# Editing an antibody Fv against 6-carboxy-5,6,7,8-tetrahydropterin synthase

Target, the Weissella enzyme or a domain of it: MEARYRLKFYINAYHFIRWQGHDGAVHPHTWEIVSDFSCLTDEEVPFTDYEKKIGTFLAQYDGQVLNDVPPFDQINPTVENFATEIFQRLRVHPELIGAHVMLEKLEVSEGPTRSYILMNID

Starting Fv: VH: EVKLLESGGGLVQPGGSQKLSCAASGFDFKDYRASWVRQAPGKGLEWIGEIGVLSITINYTPSLKDKFIISRDNAKNTLYLQMSKVRSEDTALYYCARRKDSSFDYWGQGTTLTVSS VL: DIVMTQAAFSNPVTLGTSASISCRSSKSVQYSNRYQYLYWYLQKPGQSPQLLIYQASNRASGVPDRFSSSGSGTDFTLRISRVEAEDVGVYYCAQGLEPPYTFGGGTKLEIK

Here is the predicted structure of the unmutated complex.
């Protein structure tokens, strides 16, 4: 049996897609970020610490046009690229989530009907 | 052609208030973040603050946030800087700048504020 | 806040020779392993600043190839080969990683 903890986060952010030097229209989303994590030790469950750290990390995007937040000034902020960036940053930087937890799965949705899911398979 | 034109400078007494404007043309102003940057006589560039496209996120250099208010009117393609309780140290050339790809790619010519008793 | 440090003056240069201008940040301006959020601006006498270099090493449109920039993390150098009279001015480095977005104090380039 494998068990994980789940926390959900919501941010409001805008984006547009660049194509061949042409900028698409800026439009808003309420982004849902669902994180599944496991504790790496038998220590107490760090819900409050994890919630605060992830919330602080995500706050850089809230109220922004994603295209102006690193690295989306360099790559298009598609749901796929946004989810990938969040997942990779939180997986390789334990100071961002806590050294005693592991991010196992991330789901990012830009609307109620479509999401992109990344999972730890390593 | 991208253009930014600041106005509203001039002579102000210490303790007074002033509002600067920056008129944007040649691009879709509502889609860009915009900043105010100042340069005191003989000094370097100092970032004042920046406003997001929907006026939701506004960031300031911490020492300035109690004195300066940045706003925008996207219908008029105009950026504003409201200054209060100005001091002689606020004497400077004030630029507006467009932010694109995390750089300031276009700057206005600046407007001069002079604070003297 | 990320503090950007530059010397106030470069050594005066002879026309046609090379110049180097250094910039140091108090904290890395690198994002992940991929991007360097360091920018160079030139302010010619009596003019507004203009963008020269973005992302530490890329020349802005219209900037001659005699301008180049190198470095990573916290230490960056702008090089100007074959200095021309029109290159006179103050060179500012700046970081674009996180607010407050800060400038160096500027380095004045002078011709002998």
């Amino acid at each position: 049996m494998e068990a994980r903890y789940r926390l959900k986060f919501y941010i409001n952010a805008y984006h547009f897609i660049r194509w061949q030097g042409h900028d698409g229209a800026v439009h808003p989303h309420t982004w849902e970020i669902v994180s599944d994590f496991s504790c790496l030790t038998d220590e107490e469950v760090p819900f409050t610490d994890y919630e605060k750290k992830i919330g602080t990390f995500l706050a850089q995007y809230d109220g922004q046009v994603l295209n102006d937040v690193p690295p989306f000034d360099q790559i298009n902020p598609t749901v796929e690229n946004f989810a990938t960036e969040i997942f990779q940053r939180l997986r390789v930087h334990p100071e961002l989530i806590g050294a005693h937890v592991m991010l196992e799965k991330l789901e990012v949705s830009e609307g109620p009907t479509r999401s992109y899911i990344l999972m730890n398979i390593d | 052609e991208v253009k930014l034109l600041e106005s509203g400078g001039g002579l102000v007494q210490p303790g007074g208030s002033q509002k600067l404007s920056c008129a944007a043309s040649g691009f879709d102003f509502k889609d860009y973040r915009a900043s105010w940057v100042r340069q005191a006589p003989g000094k370097g560039l100092e970032w004042i603050g920046e406003i997001g496209v929907l006026s939701i996120t506004i960031n300031y250099t911490p020492s300035l946030k109690d004195k300066f208010i940045i706003s925008r009117d996207n219908a008029k393609n105009t950026l504003y800087l409201q200054m209060s309780k100005v001091r002689s140290e606020d004497t400077a050339l004030y630029y507006c700048a467009r932010r694109k790809d995390s750089s300031f790619d276009y700057w206005g010519q600046g407007t001069t504020l002079t604070v003297s008793s | 806040d990320i503090v950007m440090t530059q010397a106030a003056f470069s050594n005066p240069v002879t026309l046609g020779t090379s110049a180097s201008i250094s910039c140091r940040s108090s904290k890395s301006v690198q994002y992940s392993n991929r991007y360097q959020y360091l920018y160079w601006y030139l302010q010619k006498p009596g003019q507004s600043p203009q963008l020269l270099i973005y992302q530490a090493s890329n020349r802005a449109s219209g900037v001659p190839d005699r301008f180049s920039s190198s470095g990573s993390g916290t230490d960056f150098t702008l090089r100007i080969s074959r200095v021309e009279a029109e290159d006179v001015g103050v060179y500012y480095c700046a970081q674009g990683l996180e607010p407050p977005y800060t400038f160096g104090g500027g380095t004045k380039l002078e011709i002998k």

The site combined helical residues (N67, D68, P71, D73, Q74, E85, R89), the strand residue Y14, and loop residues including F16, R18, D23, V26, Q64, V65, P70, I75 and N76. Nothing was measured at the bench: all structures and binding effects were computational predictions.

Numbering is sequential along each chain. Antibody residues carry a VH or VL label, and unlabelled residues belong to the target.

## Trial 1: VH V53->L + VH T57->Y

Both positions lay in CDR-H2, where VH V53 grazed V65 and VH T57 hydrogen-bonded to Q64. The pair underperformed the starting design in silico and was dropped.

The variant could not be placed reliably on the target. Two larger side chains may have crowded the loop, but neither edit could be blamed individually.

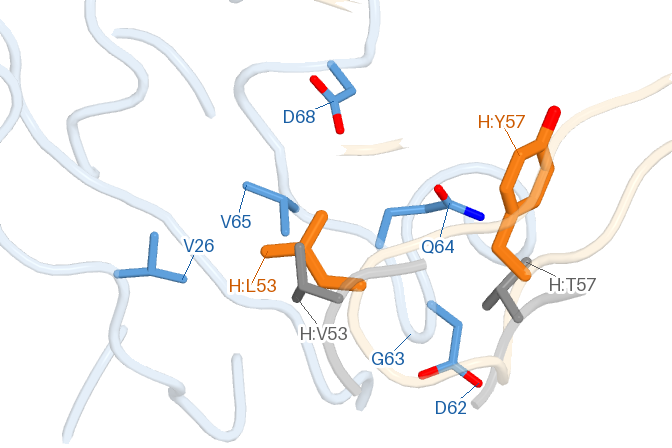
VH V53->L + VH T57->Y near the target's V26, Q64, V65 and D68, with old side chains gray, new ones orange and target residues blue. Throughout, dashed lines are the polar contacts of just the one model drawn; the text goes by what most predictions agree on, which may be fewer bonds.

## Trial 2: VH V53->I

This edit added one carbon to the valine that only brushed V65. It was expected to enhance affinity, and the variant became the best design so far.

VH I53 packed against both V26 and V65. Isoleucine keeps valine's beta branch while reaching farther, which probably let it fill more of this hydrophobic patch.

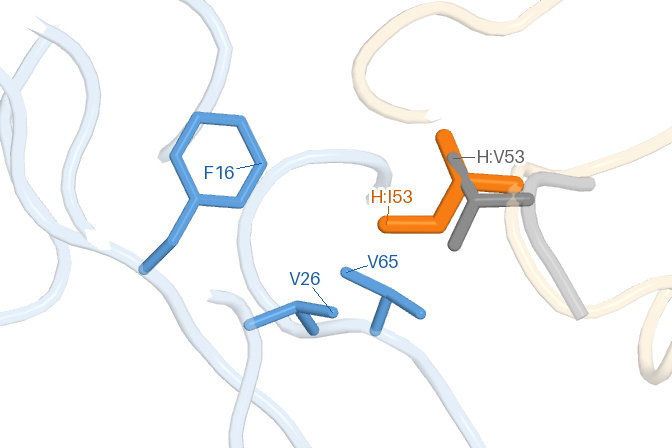
VH V53->I beside F16, V26 and V65, with the old binder laid onto the new pose.

## Trial 3: VH T57->R + VH D101->W

VH T57 had its hydrogen bond to Q64, while VH D101, in CDR-H3, bonded to Q74 through its backbone. The result was a large predicted gain over the best design so far, and both edits were carried forward.

VH W101 kept the backbone bond and packed against R18, D73, Q74, I75 and N76. VH R57 only skimmed Q64, D68 and V69. Elsewhere, VH D31 gained packing on F16 and a backbone hydrogen bond to R18, VH R33 formed a salt bridge with D73, and VH S102 lost a hydrogen bond to D73. The broad indole ring and the removal of a negative charge near D73 were plausible contributors, although this trial did not separate the two edits.

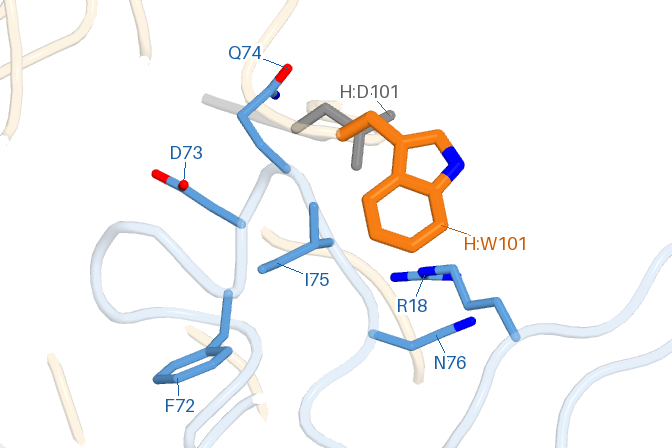
VH D101->W among R18, D73, Q74, I75 and N76.

## Trial 4: VH W101->Y + VL Y31->Q

VH W101 covered R18 and the stretch from D73 to N76. VL Y31, in CDR-L1, packed on P70, P71 and E85 and hydrogen-bonded to E85, R89 and the P70 backbone. The variant was far inferior by the score and was discarded.

No dependable binding pose emerged. Tyrosine offers less surface than tryptophan, and glutamine has no ring to lay against prolines, so two contact patches may have weakened together.

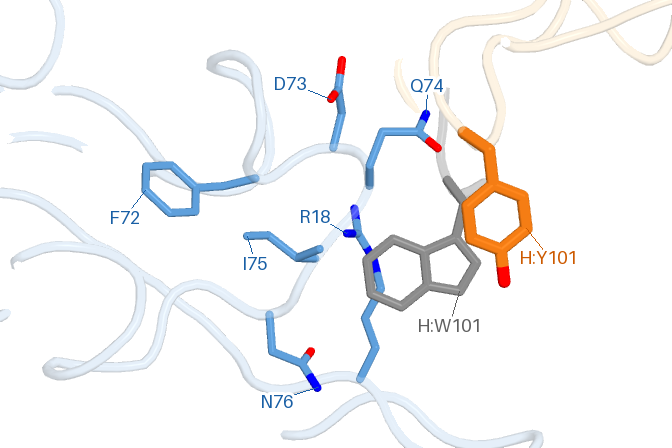
VH W101->Y with R18, D73, Q74, I75 and N76.

## Trial 5: VH W101->N

Here the tryptophan spanning R18 and D73 to N76 was exchanged, on its own, for a small amide. The edit was predicted to be harmful, and tryptophan stayed.

VH N101 retained the backbone hydrogen bond to Q74 but none of the packing. Its neighbour VH S102 also lost packing and a main-chain hydrogen bond with D73. This single edit showed that the tryptophan side chain mattered in the model, probably both by covering target surface and by positioning CDR-H3.

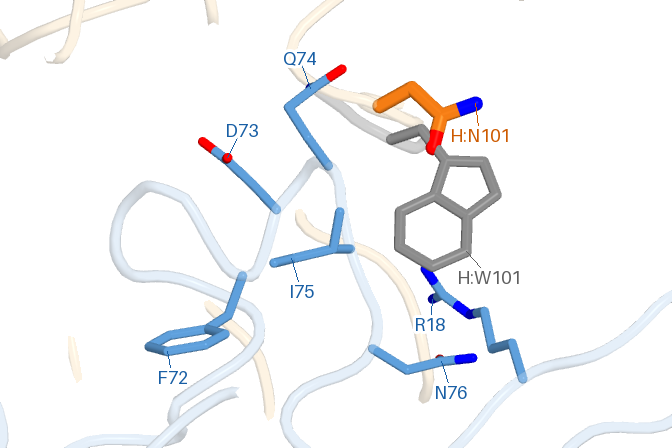
VH W101->N with R18, D73, Q74, I75 and N76.

## Trial 6: VL Y35->V + VL Y37->F

In CDR-L1, VL Y35 rested on P71 and I75, while VL Y37 packed on D73 and Q74 and hydrogen-bonded to D73. Together the edits were expected to reduce affinity sharply, so neither was kept.

The model gave no trustworthy arrangement of the complex. Phenylalanine lacks the hydroxyl that can bond to D73, and valine may have been too short to reach P71. Either could have contributed.

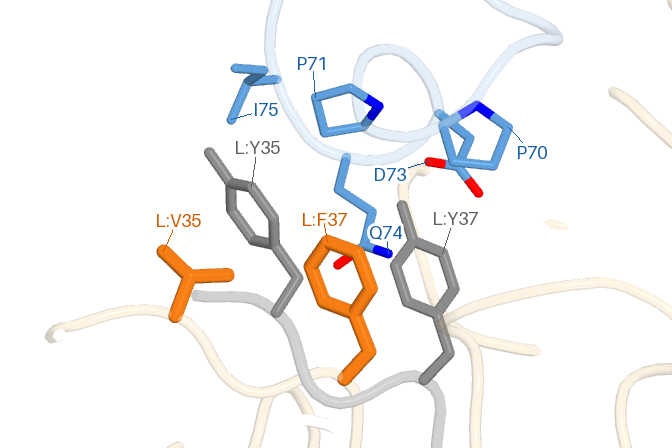
VL Y35->V + VL Y37->F near P70, P71, D73, Q74 and I75.

## Trial 7: VH K100->N

VH K100 sat in CDR-H3 without any persistent target contact. Its replacement was predicted to be harmless but no improvement, and the best design so far stood.

VH N100 likewise made no lasting contact, which probably explained the indifference. VL Y31 lost its hydrogen bond to the P70 backbone at no evident cost.

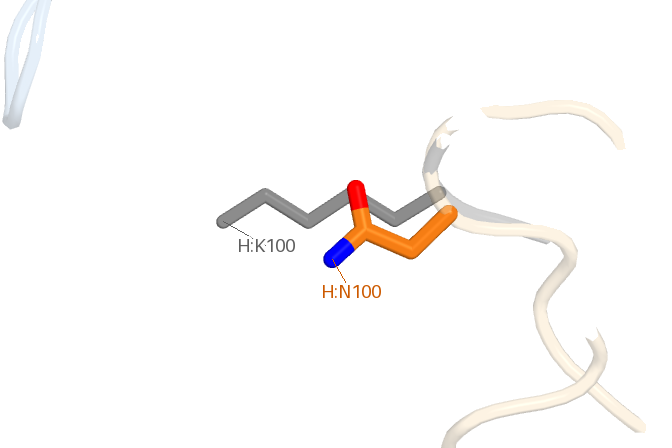
VH K100->N, with no target residue close enough to be drawn.

## Trial 8: VL Y31->T + VL L97->I

VL Y31 engaged P70, P71, E85 and R89, whereas VL L97, in CDR-L3, lightly touched P70. A large predicted loss followed, and the pair was rejected.

Neither new side chain held a contact with the target. Threonine has a hydroxyl but lacks tyrosine's ring and reach. That seemed the likelier cause, since the leucine had made so little contact, though the edits were not tested separately.

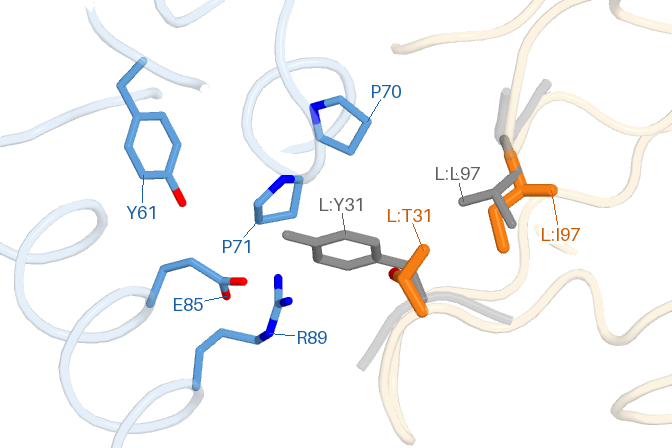
VL Y31->T + VL L97->I near P70, P71, E85 and R89.

## Trial 9: VH W101->Y + VL Y31->G

These edits replaced the tryptophan over R18 and D73 to N76, and the tyrosine linking P70 and P71 with E85 and R89. The variant underperformed the best design so far by a wide margin in silico and was set aside.

As in trial 4, its placement was uncertain. Glycine removed the VL side chain altogether and may have loosened the loop. Because both trials also altered VL Y31, neither showed whether tyrosine alone would serve at VH 101.

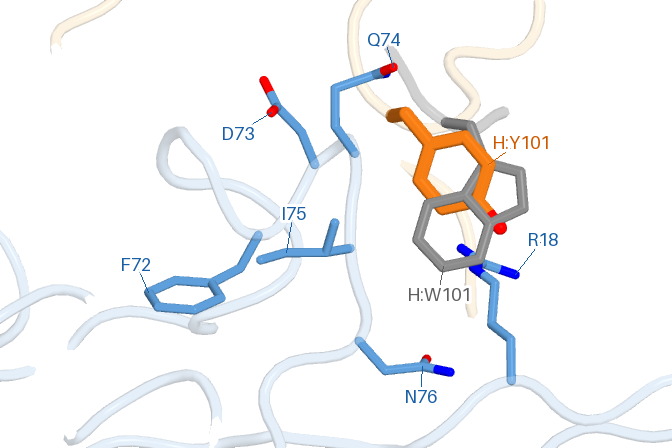
VH W101->Y near R18, D73, Q74, I75 and N76, with the variant laid onto the earlier design's pose.

## Trial 10: VH Y32->T + VL Y37->L

VH Y32, in CDR-H1, packed on R18, and VL Y37 contacted D73 and Q74, with a hydrogen bond to D73. The combination was predicted to be very harmful and was not retained.

VH T32 had no stable contact, and VL L37 touched only Q74. VH D31 lost its contacts with F16 and R18, along with its proximity to the like-charged D23. VH R33 gained packing on D73 and a hydrogen bond to the N67 backbone, and VH R57 bonded to Q64. The interface appeared to have shifted, with the new contacts failing to make up for those lost at R18 and D73.

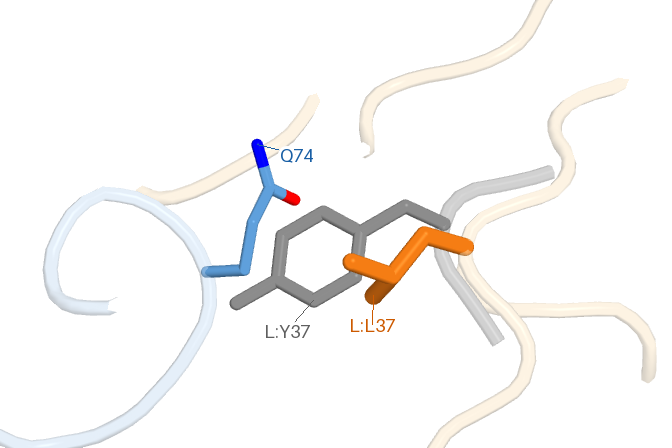
VL Y37->L beside Q74, with the old binder laid onto the new pose.

## Trial 11: VH R57->A + VL Y37->Q

VH R57 made only glancing contact with Q64, D68 and V69, while VL Y37 packed on D73 and Q74 and bonded to D73. By the score, this variant was greatly inferior, leaving the best design so far unchanged.

The prediction did not settle on a credible pose. Glutamine can donate hydrogen bonds but may not reproduce the reach of a hydroxyl on a rigid ring. Removing a positive charge near D68 could also have mattered.

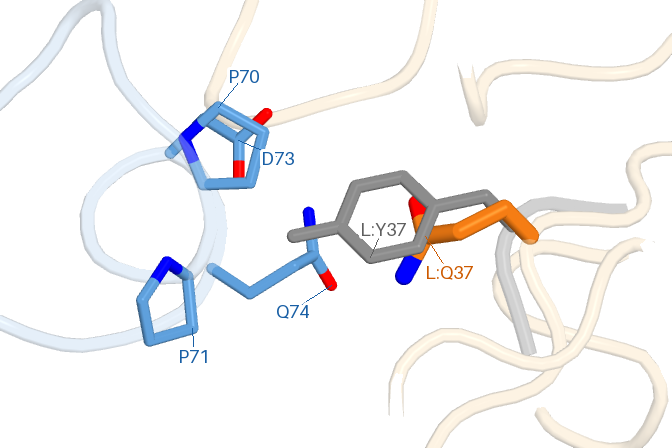
VL Y37->Q near P70, P71, D73 and Q74, with the variant laid onto the earlier design's pose.

## Trial 12: VH Y32->H + VL Y35->L

VH Y32 lay against R18, and VL Y35 against P71 and I75. This variant outperformed the best design so far in silico and took its place, with both edits kept.

VH H32 only grazed R18, and VL L35 packed on P71 and Q74. New backbone hydrogen bonds joined VH S102 to Q74 and VL Y31 to R89, while the bonds from VL Y31 to the P70 backbone and from VL Q55 to Q74 disappeared. Smaller side chains may have let the loops settle differently, but this exchange of contacts did not clearly explain the gain or assign it to either edit.

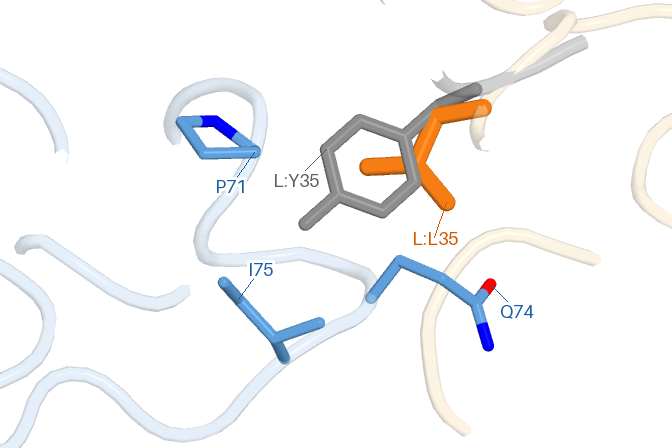
VL Y35->L beside P71, Q74 and I75.

## Trial 13: VH S102->V

VH S102 packed on D73 and Q74, shared a main-chain hydrogen bond with D73, and bonded to Q74 through both backbone and side chain. This lone edit was expected to reduce affinity greatly, so serine remained.

VH V102 kept no steady contact. Farther away, VH D31 lost its packing on F16, and VL Y31 lost its packing and backbone bond with R89. Valine lacks the hydroxyl and adds a branch, which probably disturbed a tight polar fit and displaced other loops.

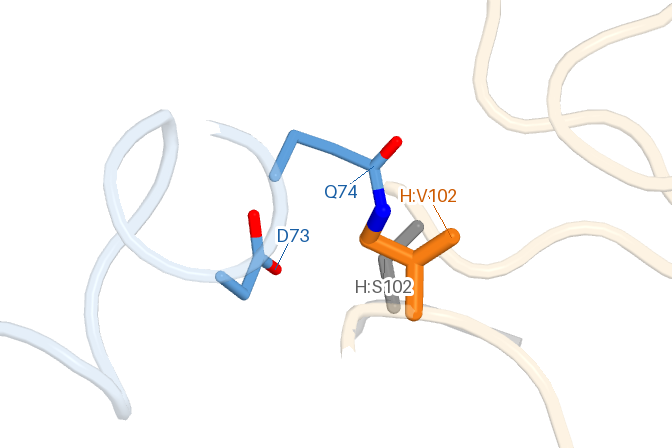
VH S102->V beside D73 and Q74.

## Trial 14: VH D31->W + VL Y31->M

VH D31 packed on F16 and made a backbone bond to R18, but sat near the like-charged D23. VL Y31 packed on P70, P71, E85 and R89 and hydrogen-bonded to the last two. The outcome was a large predicted loss, and both edits were abandoned.

VH W31 kept the R18 bond and packed on F16, D23 and V26, while VL M31 reached only the prolines. Also lost were VH L54 packing on V26, VH W101 packing on N76, and the VH S102 backbone bond to Q74. Removing the charge repulsion was not enough, perhaps because methionine could not replace tyrosine's polar bonds or because the new tryptophan displaced its neighbours.

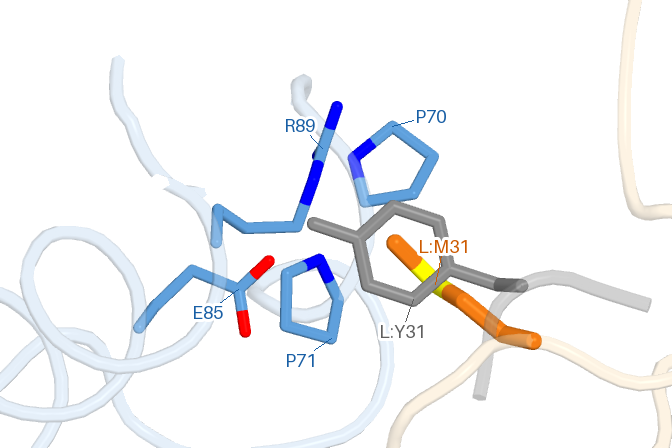
VL Y31->M near P70, P71, E85 and R89.

## Trial 15: VH R57->V + VH S102->K

VH R57 lay loosely beside Q64, D68 and V69, and VH S102 was hydrogen-bonded to D73 and Q74. The pair proved far inferior by the score and was not carried forward.

No convincing pose was obtained. Lysine could in principle pair with D73, but it was probably too long for the space serine occupied. That would agree with trial 13, although the arginine edit may have shared the blame.

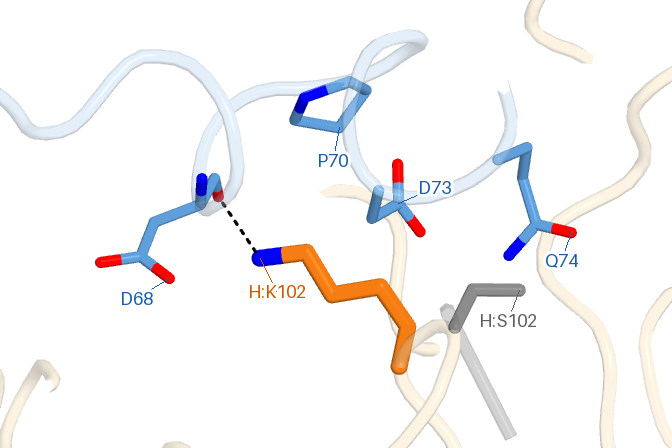
VH S102->K near D68, P70, D73 and Q74.

## The final design

The best design overall came from trial 12 and carried VH Y32->H + VH V53->I + VH T57->R + VH D101->W + VL Y35->L. It was far superior to the start by the score, and its interface was predicted with confidence.

Final Fv: VH: EVKLLESGGGLVQPGGSQKLSCAASGFDFKDHRASWVRQAPGKGLEWIGEIGILSIRINYTPSLKDKFIISRDNAKNTLYLQMSKVRSEDTALYYCARRKWSSFDYWGQGTTLTVSS VL: DIVMTQAAFSNPVTLGTSASISCRSSKSVQYSNRLQYLYWYLQKPGQSPQLLIYQASNRASGVPDRFSSSGSGTDFTLRISRVEAEDVGVYYCAQGLEPPYTFGGGTKLEIK

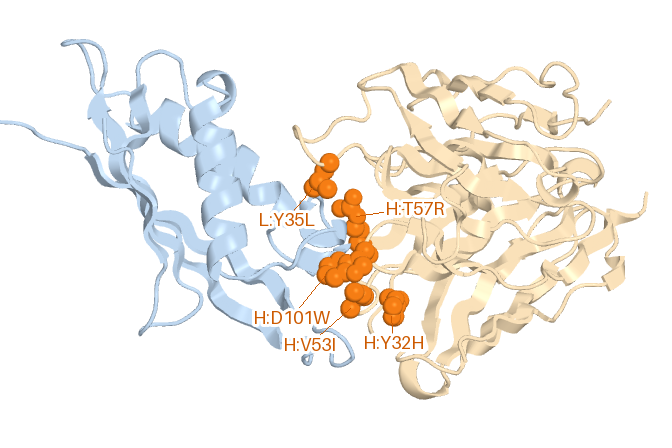
The whole final complex, with the target pale blue, the binder pale orange and side chains that differ from the start as orange spheres.

## What the predictions favored against this target

The modelled interface centred on D73 and Q74. The predictions favored a small, hydrogen-bonding serine at VH 102 and a broad tryptophan at VH 101, covering R18, Q74, I75 and N76. VH R33 supplied a salt bridge to D73, and VL Y37 added packing and a hydrogen bond.

On one flank, tyrosine at VL 31 offered a ring for P70 and P71 and a hydroxyl for E85, while also contacting R89. Leucine sufficed beside it at VL 35, in combination with histidine at VH 32. On the other flank, the patch formed by Y14, F16, V26 and V65 suited aliphatic side chains: isoleucine at VH 53, supported by the original VH L54 and VH I56.

The predictions argued against valine or, less certainly, lysine at VH 102, and against shrinking VH W101 to asparagine. Every variant that replaced VL Y31 or VL Y37 suffered a large predicted loss, though each also carried a second edit. The contribution of VH R57 remained unresolved, and VH 100, which made no steady contact, tolerated asparagine without predicted benefit.